# Stepwise mutation of an antibody Fv against the molybdopterin synthase sulfur carrier subunit

Target, molybdopterin synthase sulfur carrier subunit: MVPRCQVEVLYFAKSAEITGIRSETISVPQEIKALQLWNEIETRHPRLADVRNQVIFAVRQEYVELGDQLLLLQSGDEIAIIPPISGG

Starting Fv, numbered sequentially along each chain: VH: QVQLVQSGAEVKETGESLNISCKVSGNSFTNYWISWVRQMPGNGLEWMGRIFLGDSDTNYRPSFQGHVTISADKSTSTAYLQWRSLKASDTAMYYCARGEGGDSSGGYDLKTLVIWGQGTMVTVSS VL: EIVMTQSPLTLPVTPGAPASISCRSSQSPKSKILLDFLDWYLQKPGQSPQLLIYLAKIRFSGVPDRFSGSGSGTDFTLKISRVEAEDVGVYYCMQQYEYSDFGQGTRLEIK

This is the structural model for those sequences.
Amino acid sequence: MVPRCQVEVLYFAKSAEITGIRSETISVPQEIKALQLWNEIETRHPRLADVRNQVIFAVRQEYVELGDQLLLLQSGDEIAIIPPISGG
Amino acid sequence: QVQLVQSGAEVKETGESLNISCKVSGNSFTNYWISWVRQMPGNGLEWMGRIFLGDSDTNYRPSFQGHVTISADKSTSTAYLQWRSLKASDTAMYYCARGEGGDSSGGYDLKTLVIWGQGTMVTVSS
Amino acid sequence: EIVMTQSPLTLPVTPGAPASISCRSSQSPKSKILLDFLDWYLQKPGQSPQLLIYLAKIRFSGVPDRFSGSGSGTDFTLKISRVEAEDVGVYYCMQQYEYSDFGQGTRLEIK
Repeated sequence: MVPRCQVEVLYFAKSAEITGIRSETISVPQEIKALQLWNEIETRHPRLADVRNQVIFAVRQEYVELGDQLLLLQSGDEIAIIPPISGG
Repeated sequence: QVQLVQSGAEVKETGESLNISCKVSGNSFTNYWISWVRQMPGNGLEWMGRIFLGDSDTNYRPSFQGHVTISADKSTSTAYLQWRSLKASDTAMYYCARGEGGDSSGGYDLKTLVIWGQGTMVTVSS
Repeated sequence: EIVMTQSPLTLPVTPGAPASISCRSSQSPKSKILLDFLDWYLQKPGQSPQLLIYLAKIRFSGVPDRFSGSGSGTDFTLKISRVEAEDVGVYYCMQQYEYSDFGQGTRLEIK
């Protein structure tokens, strides 16, 4: 079994409107693929699917592509959900 | 498309009042900051302050607080920059710019100045 | 108040050559988020400023990929891999923690 850790998800701008909260702590496997981490968050907030292909996903200040990239997380890590900026 | 349209150029004398405007068009919502940025002739950009259109929460650079007033009219989606008494040093180009914001209840903001107005030239003679 | 210091203040560049502009902030972010809330803007002659890069590294939509941002904490860099004539103007960094603070600008010139 992969150990779990407690991470903080931070919702910027429109993602905070979608979720109705600014942040939350969630329990996730310490070893997890980037797409699976997103799926954990989306499961908690299904309307985030509306922006899935547009958001900037950041883990520990590093921008992460949603895919098979393996993440090694620690309790206290921050996950930022940043919607795209539009010029109009 | 969202656009910021500013009021026209102004030629004024010291001591006069002035109100310039920045109208946001093409958007029905709502969680945005409007910043005012000054550019004195031959100089760089200087952020003056911002206002959140949702609740008129206002944040001034301290050097401008008390000299200018930033306000907004939500029903017309218009932000204002106002002087009660102009000084010759107020001669400058004034831009408004829109940043993407969270809501007033707690989302994290991106106050990046994405959309800029065309500028309003203010000339103040003594 | 955070002081943003740019260098150089004037940058003459031969067309096709690379360019690099430095921006240094007087303080690191106060927030535990640790994202770099630093933007880069270009003001072309006679125009309003335009956004190039936000969050230190993210290229705004429509900005050519010859522009890139890097750095973190207090030291940031904007690079142009091959300068073109249309890149002439004044480049500003800006941070947005409590207030928004612009650097003094870097004038890019074709020599």

All structures and outcomes here were computed, and no affinity was measured.

## Step 1

My read on heavy-chain V114I with light-chain I33M/L35T: probably a loss in predicted affinity. In the starting sequence, heavy-chain V114 lay against target I85, light-chain I33 against target L10 and F12, and light-chain L35 against target Y63. The variant could not be placed reliably, so its contacts offered no explanation.

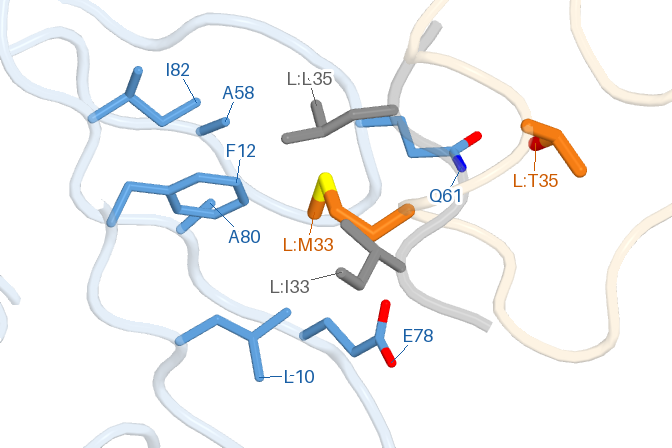
Light-chain I33M/L35T near target L10, F12 and Q61, with old side chains gray, new ones orange and target residues blue. The close-ups each come from a single predicted structure, whose polar contacts are dashed; the text goes by what most predictions agree on, which may be fewer bonds.

## Step 2

The variant combining heavy-chain D109G/T112D and light-chain I33L showed far poorer predicted binding. Heavy-chain T112 had contacted target I85, a hydrophobic neighbor that may not suit aspartate. With no dependable model of the complex, no single mutation could be blamed.

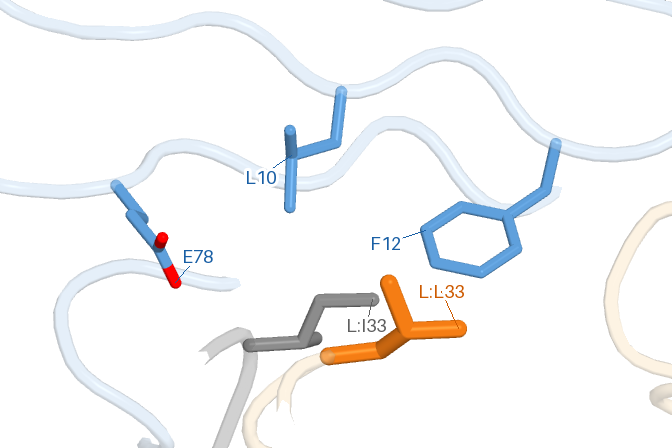
Light-chain I33L near target L10, F12 and E78.

## Step 3

Once light-chain L55W was introduced, the Fv became a weaker binder in the prediction. This CDR-L2 leucine had touched target I82 and made a backbone hydrogen bond to target Y63. Tryptophan may have been too bulky, though the variant's placement was too uncertain to tell.

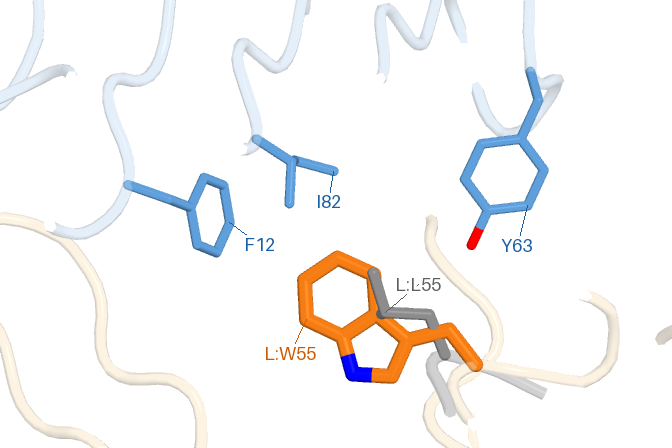
Light-chain L55W near target F12, Y63 and I82.

## Step 4

With heavy-chain V114I and light-chain D36L/I58F, the Fv was predicted to hold the target more firmly, and this became the parent sequence. Light-chain D36 had made no stable contact, whereas leucine reached target Q61 and Y63. Light-chain F58 kept the contacts with target I56 and Y63, and heavy-chain I114 stayed on target I85.

Nearby, light-chain S31 gained a hydrogen bond to target E78, while the heavy chain lost its contacts with target G87 and G88. More nonpolar surface around target Y63 plausibly helped, but the three mutations were not separated.

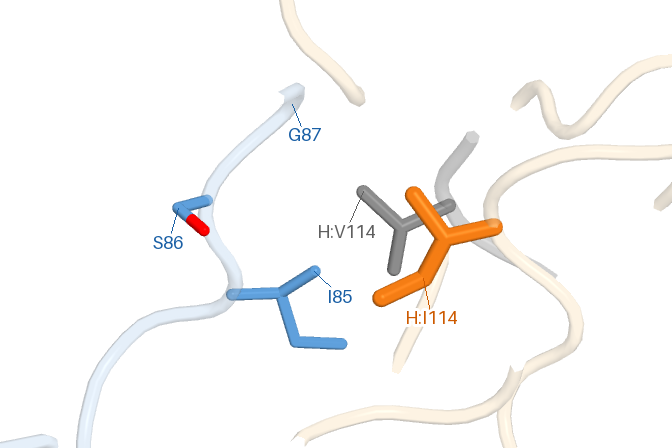
Heavy-chain V114I near target I85, S86 and G87.

## Step 5

After light-chain S31Y, the model showed a gain in affinity over the parent sequence, and the tyrosine was carried forward. Serine's hydrogen bond to target E78 gave way to packing across target E8, L10 and E78. A broad ring can cover both a leucine and the nonpolar stems of glutamates, which probably explained the gain. Light-chain I33 also traded target L10 for I79, and the light-chain G73 backbone formed a hydrogen bond to target Q61.

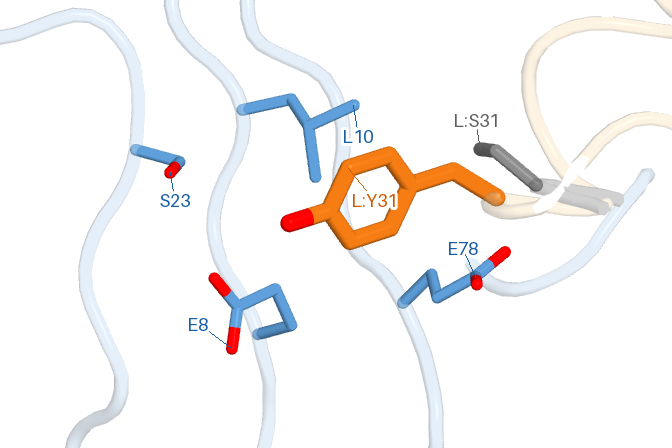
Light-chain S31Y near target E8, L10, S23 and E78.

## Step 6

My read on light-chain Y31D/F58R/S61F: probably a large loss in predicted affinity. Aspartate replaced the ring with a negative charge beside target E78, a likely repulsion. Light-chain R58 still touched target I56 but no longer Y63, and light-chain F61 found no lasting partner. The Fv shifted, and light-chain K32 lost its backbone hydrogen bond to target E78.

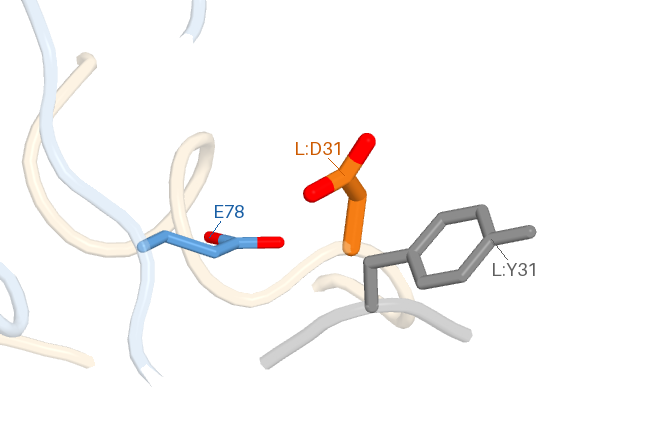
Light-chain Y31D near target E78, with the old binder superposed on the new pose.

## Step 7

The light-chain Y54D variant showed poorer predicted binding. This framework position touched target I85 both before and after, so the difference probably lay in the chemistry of the contact. A small carboxylate covers less of an isoleucine than a ring does, and is costly to withdraw from water.

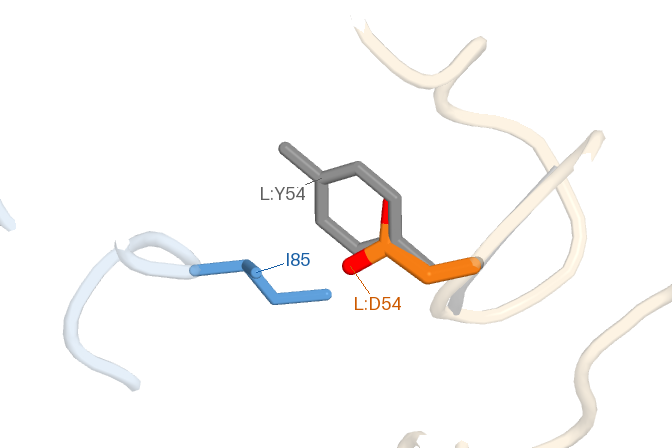
Light-chain Y54D beside target I85.

## Step 8

Once light-chain Y31S/L35V/Y54R was introduced, the Fv was modelled as a weaker binder. Serine recovered its hydrogen bond to target E78 but gave up target E8 and L10, while valine kept the contact with target Q61. Arginine stayed on target I85 and added a hydrogen bond to the target P83 backbone. These polar bonds apparently did not make up for lost packing, including that of light-chain I33 with target A58, R60 and I79.

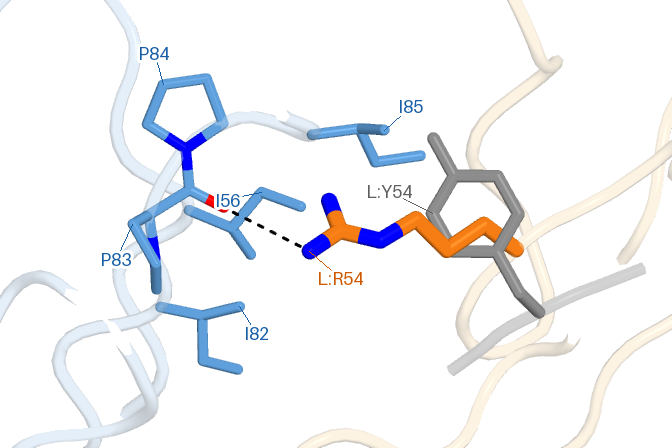
Light-chain Y54R near target I82, P83 and I85.

## Step 9

With heavy-chain L110M, the Fv was predicted to hold the target about as firmly, and the parent sequence was retained. Leucine had touched target I82, and the flexible methionine also reached P83 and I85. Wider contact from this CDR-H3 position brought no evident benefit.

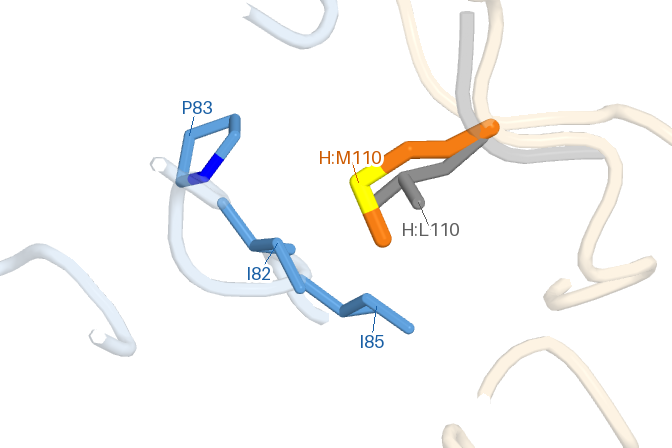
Heavy-chain L110M near target I82, P83 and I85.

## Step 10

After light-chain I33W/F37A/F60L, predicted affinity fell far below that of the parent sequence. Light-chain I33 had nestled among target A58, R60, E78, I79 and A80, with a backbone hydrogen bond to E78. Tryptophan, perhaps too large for that site, lay against target L10 and F12 instead. Alanine lost the phenylalanine's contacts with target F12 and I82, and light-chain L60 only grazed target I85 and G87. Any of these changes could have contributed.

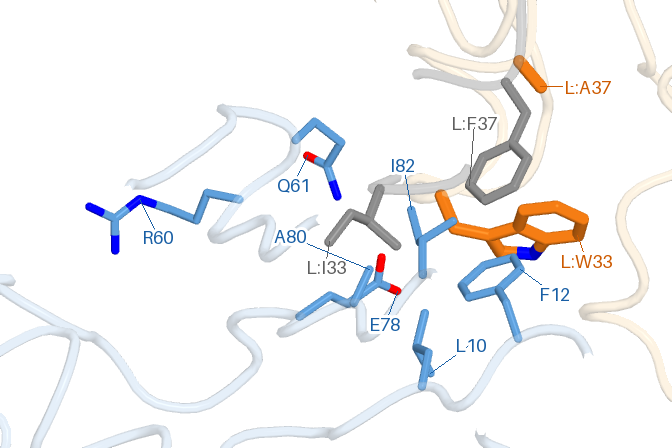
Light-chain I33W/F37A near target L10, F12, E78 and I82.

## Step 11

My read on heavy-chain E100I: probably no real difference in predicted affinity, so the parent sequence stayed. Glutamate had contacted target I85 and S86 and hydrogen-bonded to the S86 backbone. Isoleucine kept only I85, while heavy-chain Y108 gained a backbone hydrogen bond with target Y11. The glutamate's bond seemed dispensable, or its loss was offset.

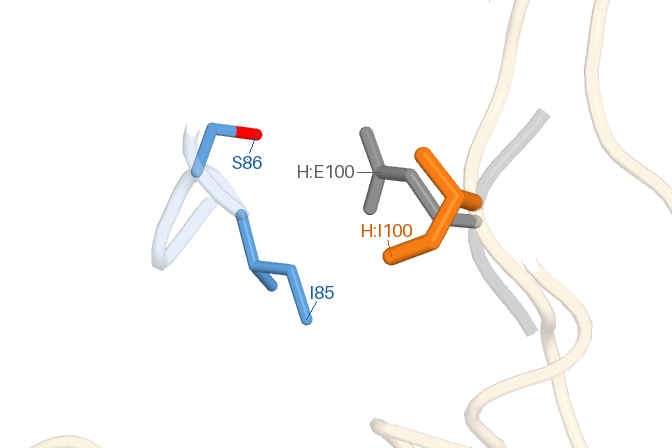
Heavy-chain E100I near target I85 and S86.

## Step 12

The light-chain Y54F/L55N/F58Y variant showed much poorer predicted binding. Yet all three positions kept their partners: target I85 for light-chain F54, Y63 for the N55 backbone, and I56 and Y63 for Y58. The contacts did not explain the drop, though added polarity near hydrophobic target residues was one possibility.

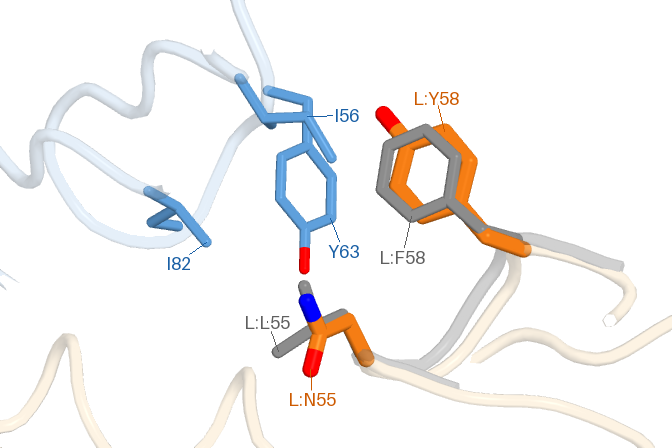
Light-chain L55N/F58Y near target I56, Y63 and I82.

## Step 13

Once heavy-chain G101V and light-chain F37Y/Y54K were introduced, the Fv became a far weaker binder in the model. Valine lost glycine's marginal contact with target A13, and light-chain Y37 kept target F12 but lost I82. Lysine remained against target I85, again putting a charged residue beside a hydrophobic one. That and the new hydroxyl were plausible costs, though neither was isolated.

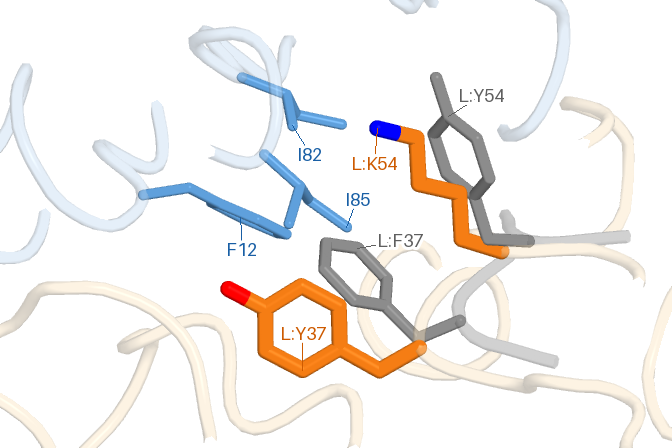
Light-chain F37Y/Y54K near target F12, I82 and I85.

## Step 14

With heavy-chain Y108S and light-chain L36F/L55A, the Fv was predicted to hold the target much less firmly. Heavy-chain Y108 had contacted target Y11, F12 and R22 and made a backbone hydrogen bond with A13, whereas serine merely brushed F12. Light-chain A55 kept the backbone bond to target Y63.

The Fv shifted: light-chain F36 spread onto target F12, A58, A80 and I82, and heavy-chain D109 formed a salt bridge with target R22. These additions apparently could not offset the missing tyrosine and other displaced contacts.

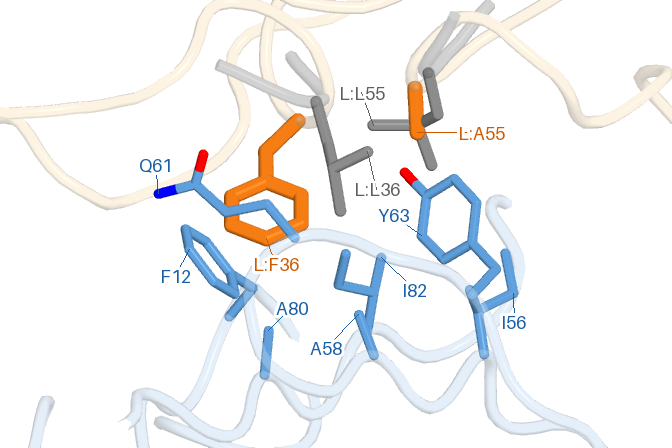
Light-chain L36F/L55A near target F12, Q61, Y63 and I82.

## Step 15

After heavy-chain S105D/L110Y/T112P, predicted affinity rose above that of the parent sequence, and all three mutations were carried forward. Proline packed against target I85, where threonine no longer made a stable contact. Heavy-chain Y110 gave up target I82 and only skimmed I85, while heavy-chain position 105 had no steady partner before or after. Proline may have added nonpolar contact and stiffened CDR-H3, but it was not tested alone.

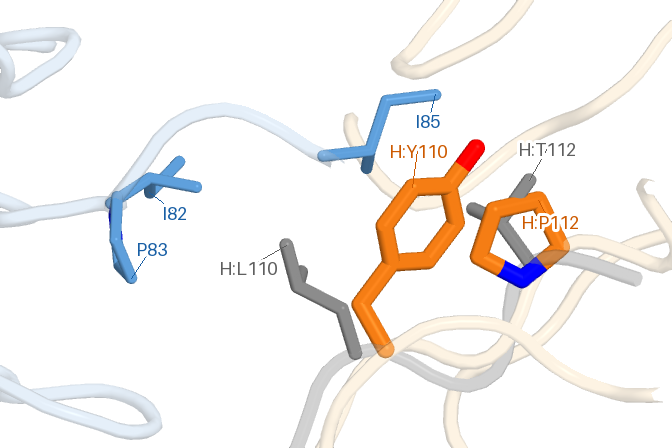
Heavy-chain L110Y/T112P near target I82, P83 and I85.

## Step 16

My read on heavy-chain D109G with light-chain L55W/Y97D: probably a large loss in predicted affinity. Tryptophan preserved leucine's contacts with target Y63 and I82, and the other two positions had little or no contact to lose. Elsewhere, heavy-chain E100 lost a hydrogen bond to target S86, light-chain I33 left target R60, and light-chain F60 left target I85. The harm may have been indirect, through altered loop shape.

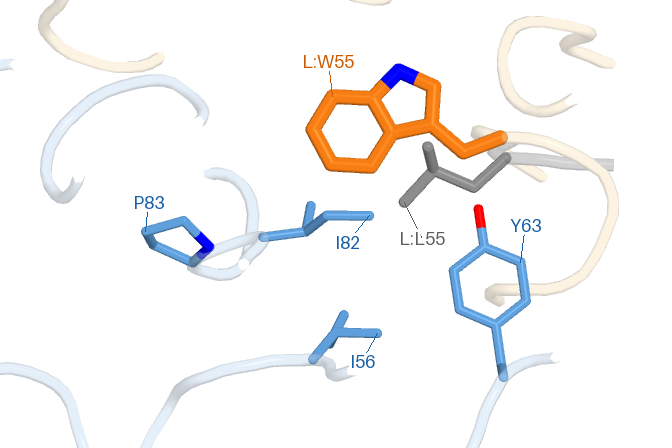
Light-chain L55W near target I56, Y63, I82 and P83.

## Step 17

The variant carrying heavy-chain G107Y and light-chain L35A/A56K showed poorer predicted binding. Tyrosine, like glycine, only grazed target R22, and both light-chain replacements scarcely reached target Q61. Light-chain I33 traded target R60 for Q61, and light-chain G73 lost its backbone hydrogen bond to target Q61. The added bulk seemed to disturb existing contacts without building much.

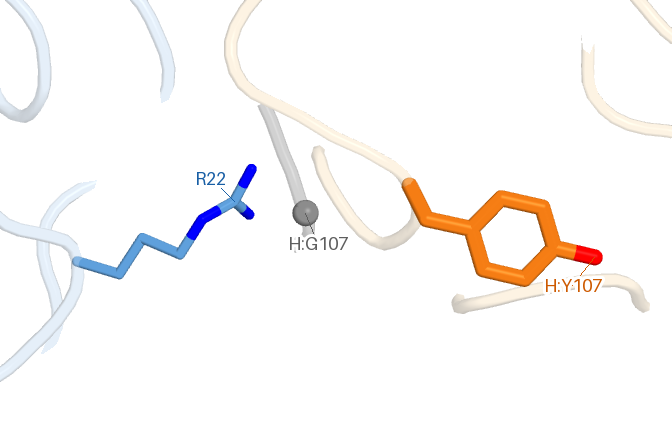
Heavy-chain G107Y near target R22.

## Step 18

Once heavy-chain G107Y/D109G and light-chain A56K were introduced, the Fv was again modelled as a weaker binder than the parent sequence. Neither new heavy-chain residue engaged the target, and lysine just brushed target Q61. Light-chain I33 and G73 again lost target R60 and Q61, respectively, and light-chain L34 left target L10. The repeated losses pointed to the mutations shared with step 17, without distinguishing between them.

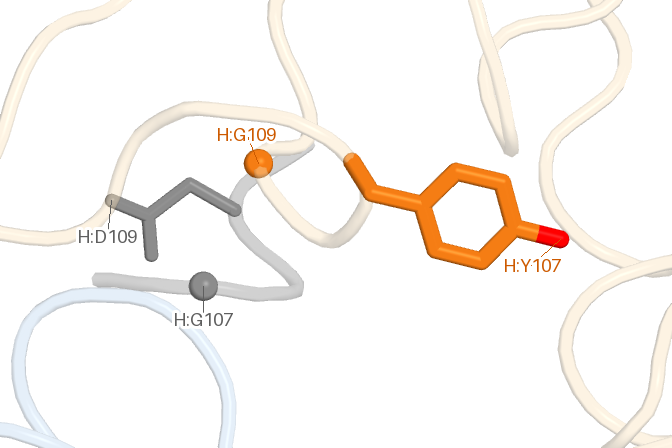
Heavy-chain G107Y/D109G, with the old binder superposed on the new pose and no target residue close enough to draw.

## The final design

The best design came from step 15 and carried heavy-chain S105D/L110Y/T112P/V114I and light-chain S31Y/D36L/I58F. Its predicted binding was far better than that of the starting Fv, and its interface was modelled with confidence.

Final sequence: VH: QVQLVQSGAEVKETGESLNISCKVSGNSFTNYWISWVRQMPGNGLEWMGRIFLGDSDTNYRPSFQGHVTISADKSTSTAYLQWRSLKASDTAMYYCARGEGGDSDGGYDYKPLIIWGQGTMVTVSS VL: EIVMTQSPLTLPVTPGAPASISCRSSQSPKYKILLLFLDWYLQKPGQSPQLLIYLAKFRFSGVPDRFSGSGSGTDFTLKISRVEAEDVGVYYCMQQYEYSDFGQGTRLEIK

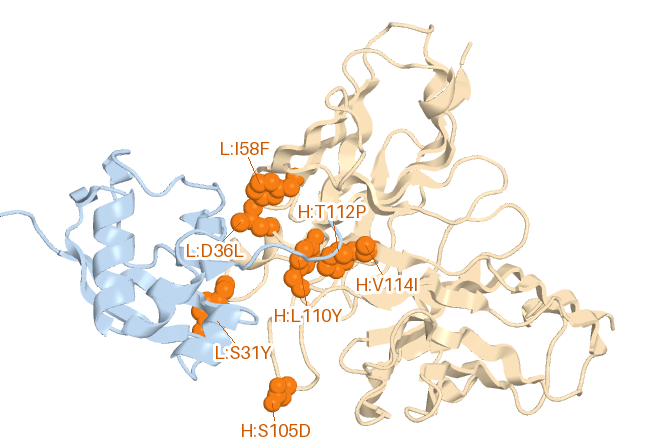
The final complex, with the target pale blue, the binder pale orange and side chains that differ from the start as orange spheres.

## What the target wants

The predictions favored hydrophobic and aromatic coverage, mostly from CDR-L1 and CDR-L2. The clearest single gain was light-chain Y31, a ring across target E8, L10 and E78. Beside it, the preferred designs kept a compact aliphatic side chain at light-chain I33, near target A58 and A80, with backbone hydrogen bonds from light-chain K32 and I33 to target E78.

Target F12 and I82 were covered by nonpolar or aromatic groups: light-chain F37 touched both, light-chain L34 and heavy-chain Y108 met F12, and light-chain L55 met I82. Target Y63 was flanked by light-chain L36 and F58 and hydrogen-bonded to the light-chain L55 backbone. Target I85 was surrounded by rings from light-chain Y54 and F60 and heavy-chain P112. Heavy-chain positions 100 and 110 tolerated hydrophobic substitutions.

The predictions disfavored aspartate at light-chain 54 and tryptophan at light-chain 55. Less certainly, since the mutations came in groups, they disfavored other charges against target I85, an acid beside target E78, a bulky residue at light-chain 33, and removal of the rings around target F12. Extra contacts or hydrogen bonds did not rescue variants that gave up this packing.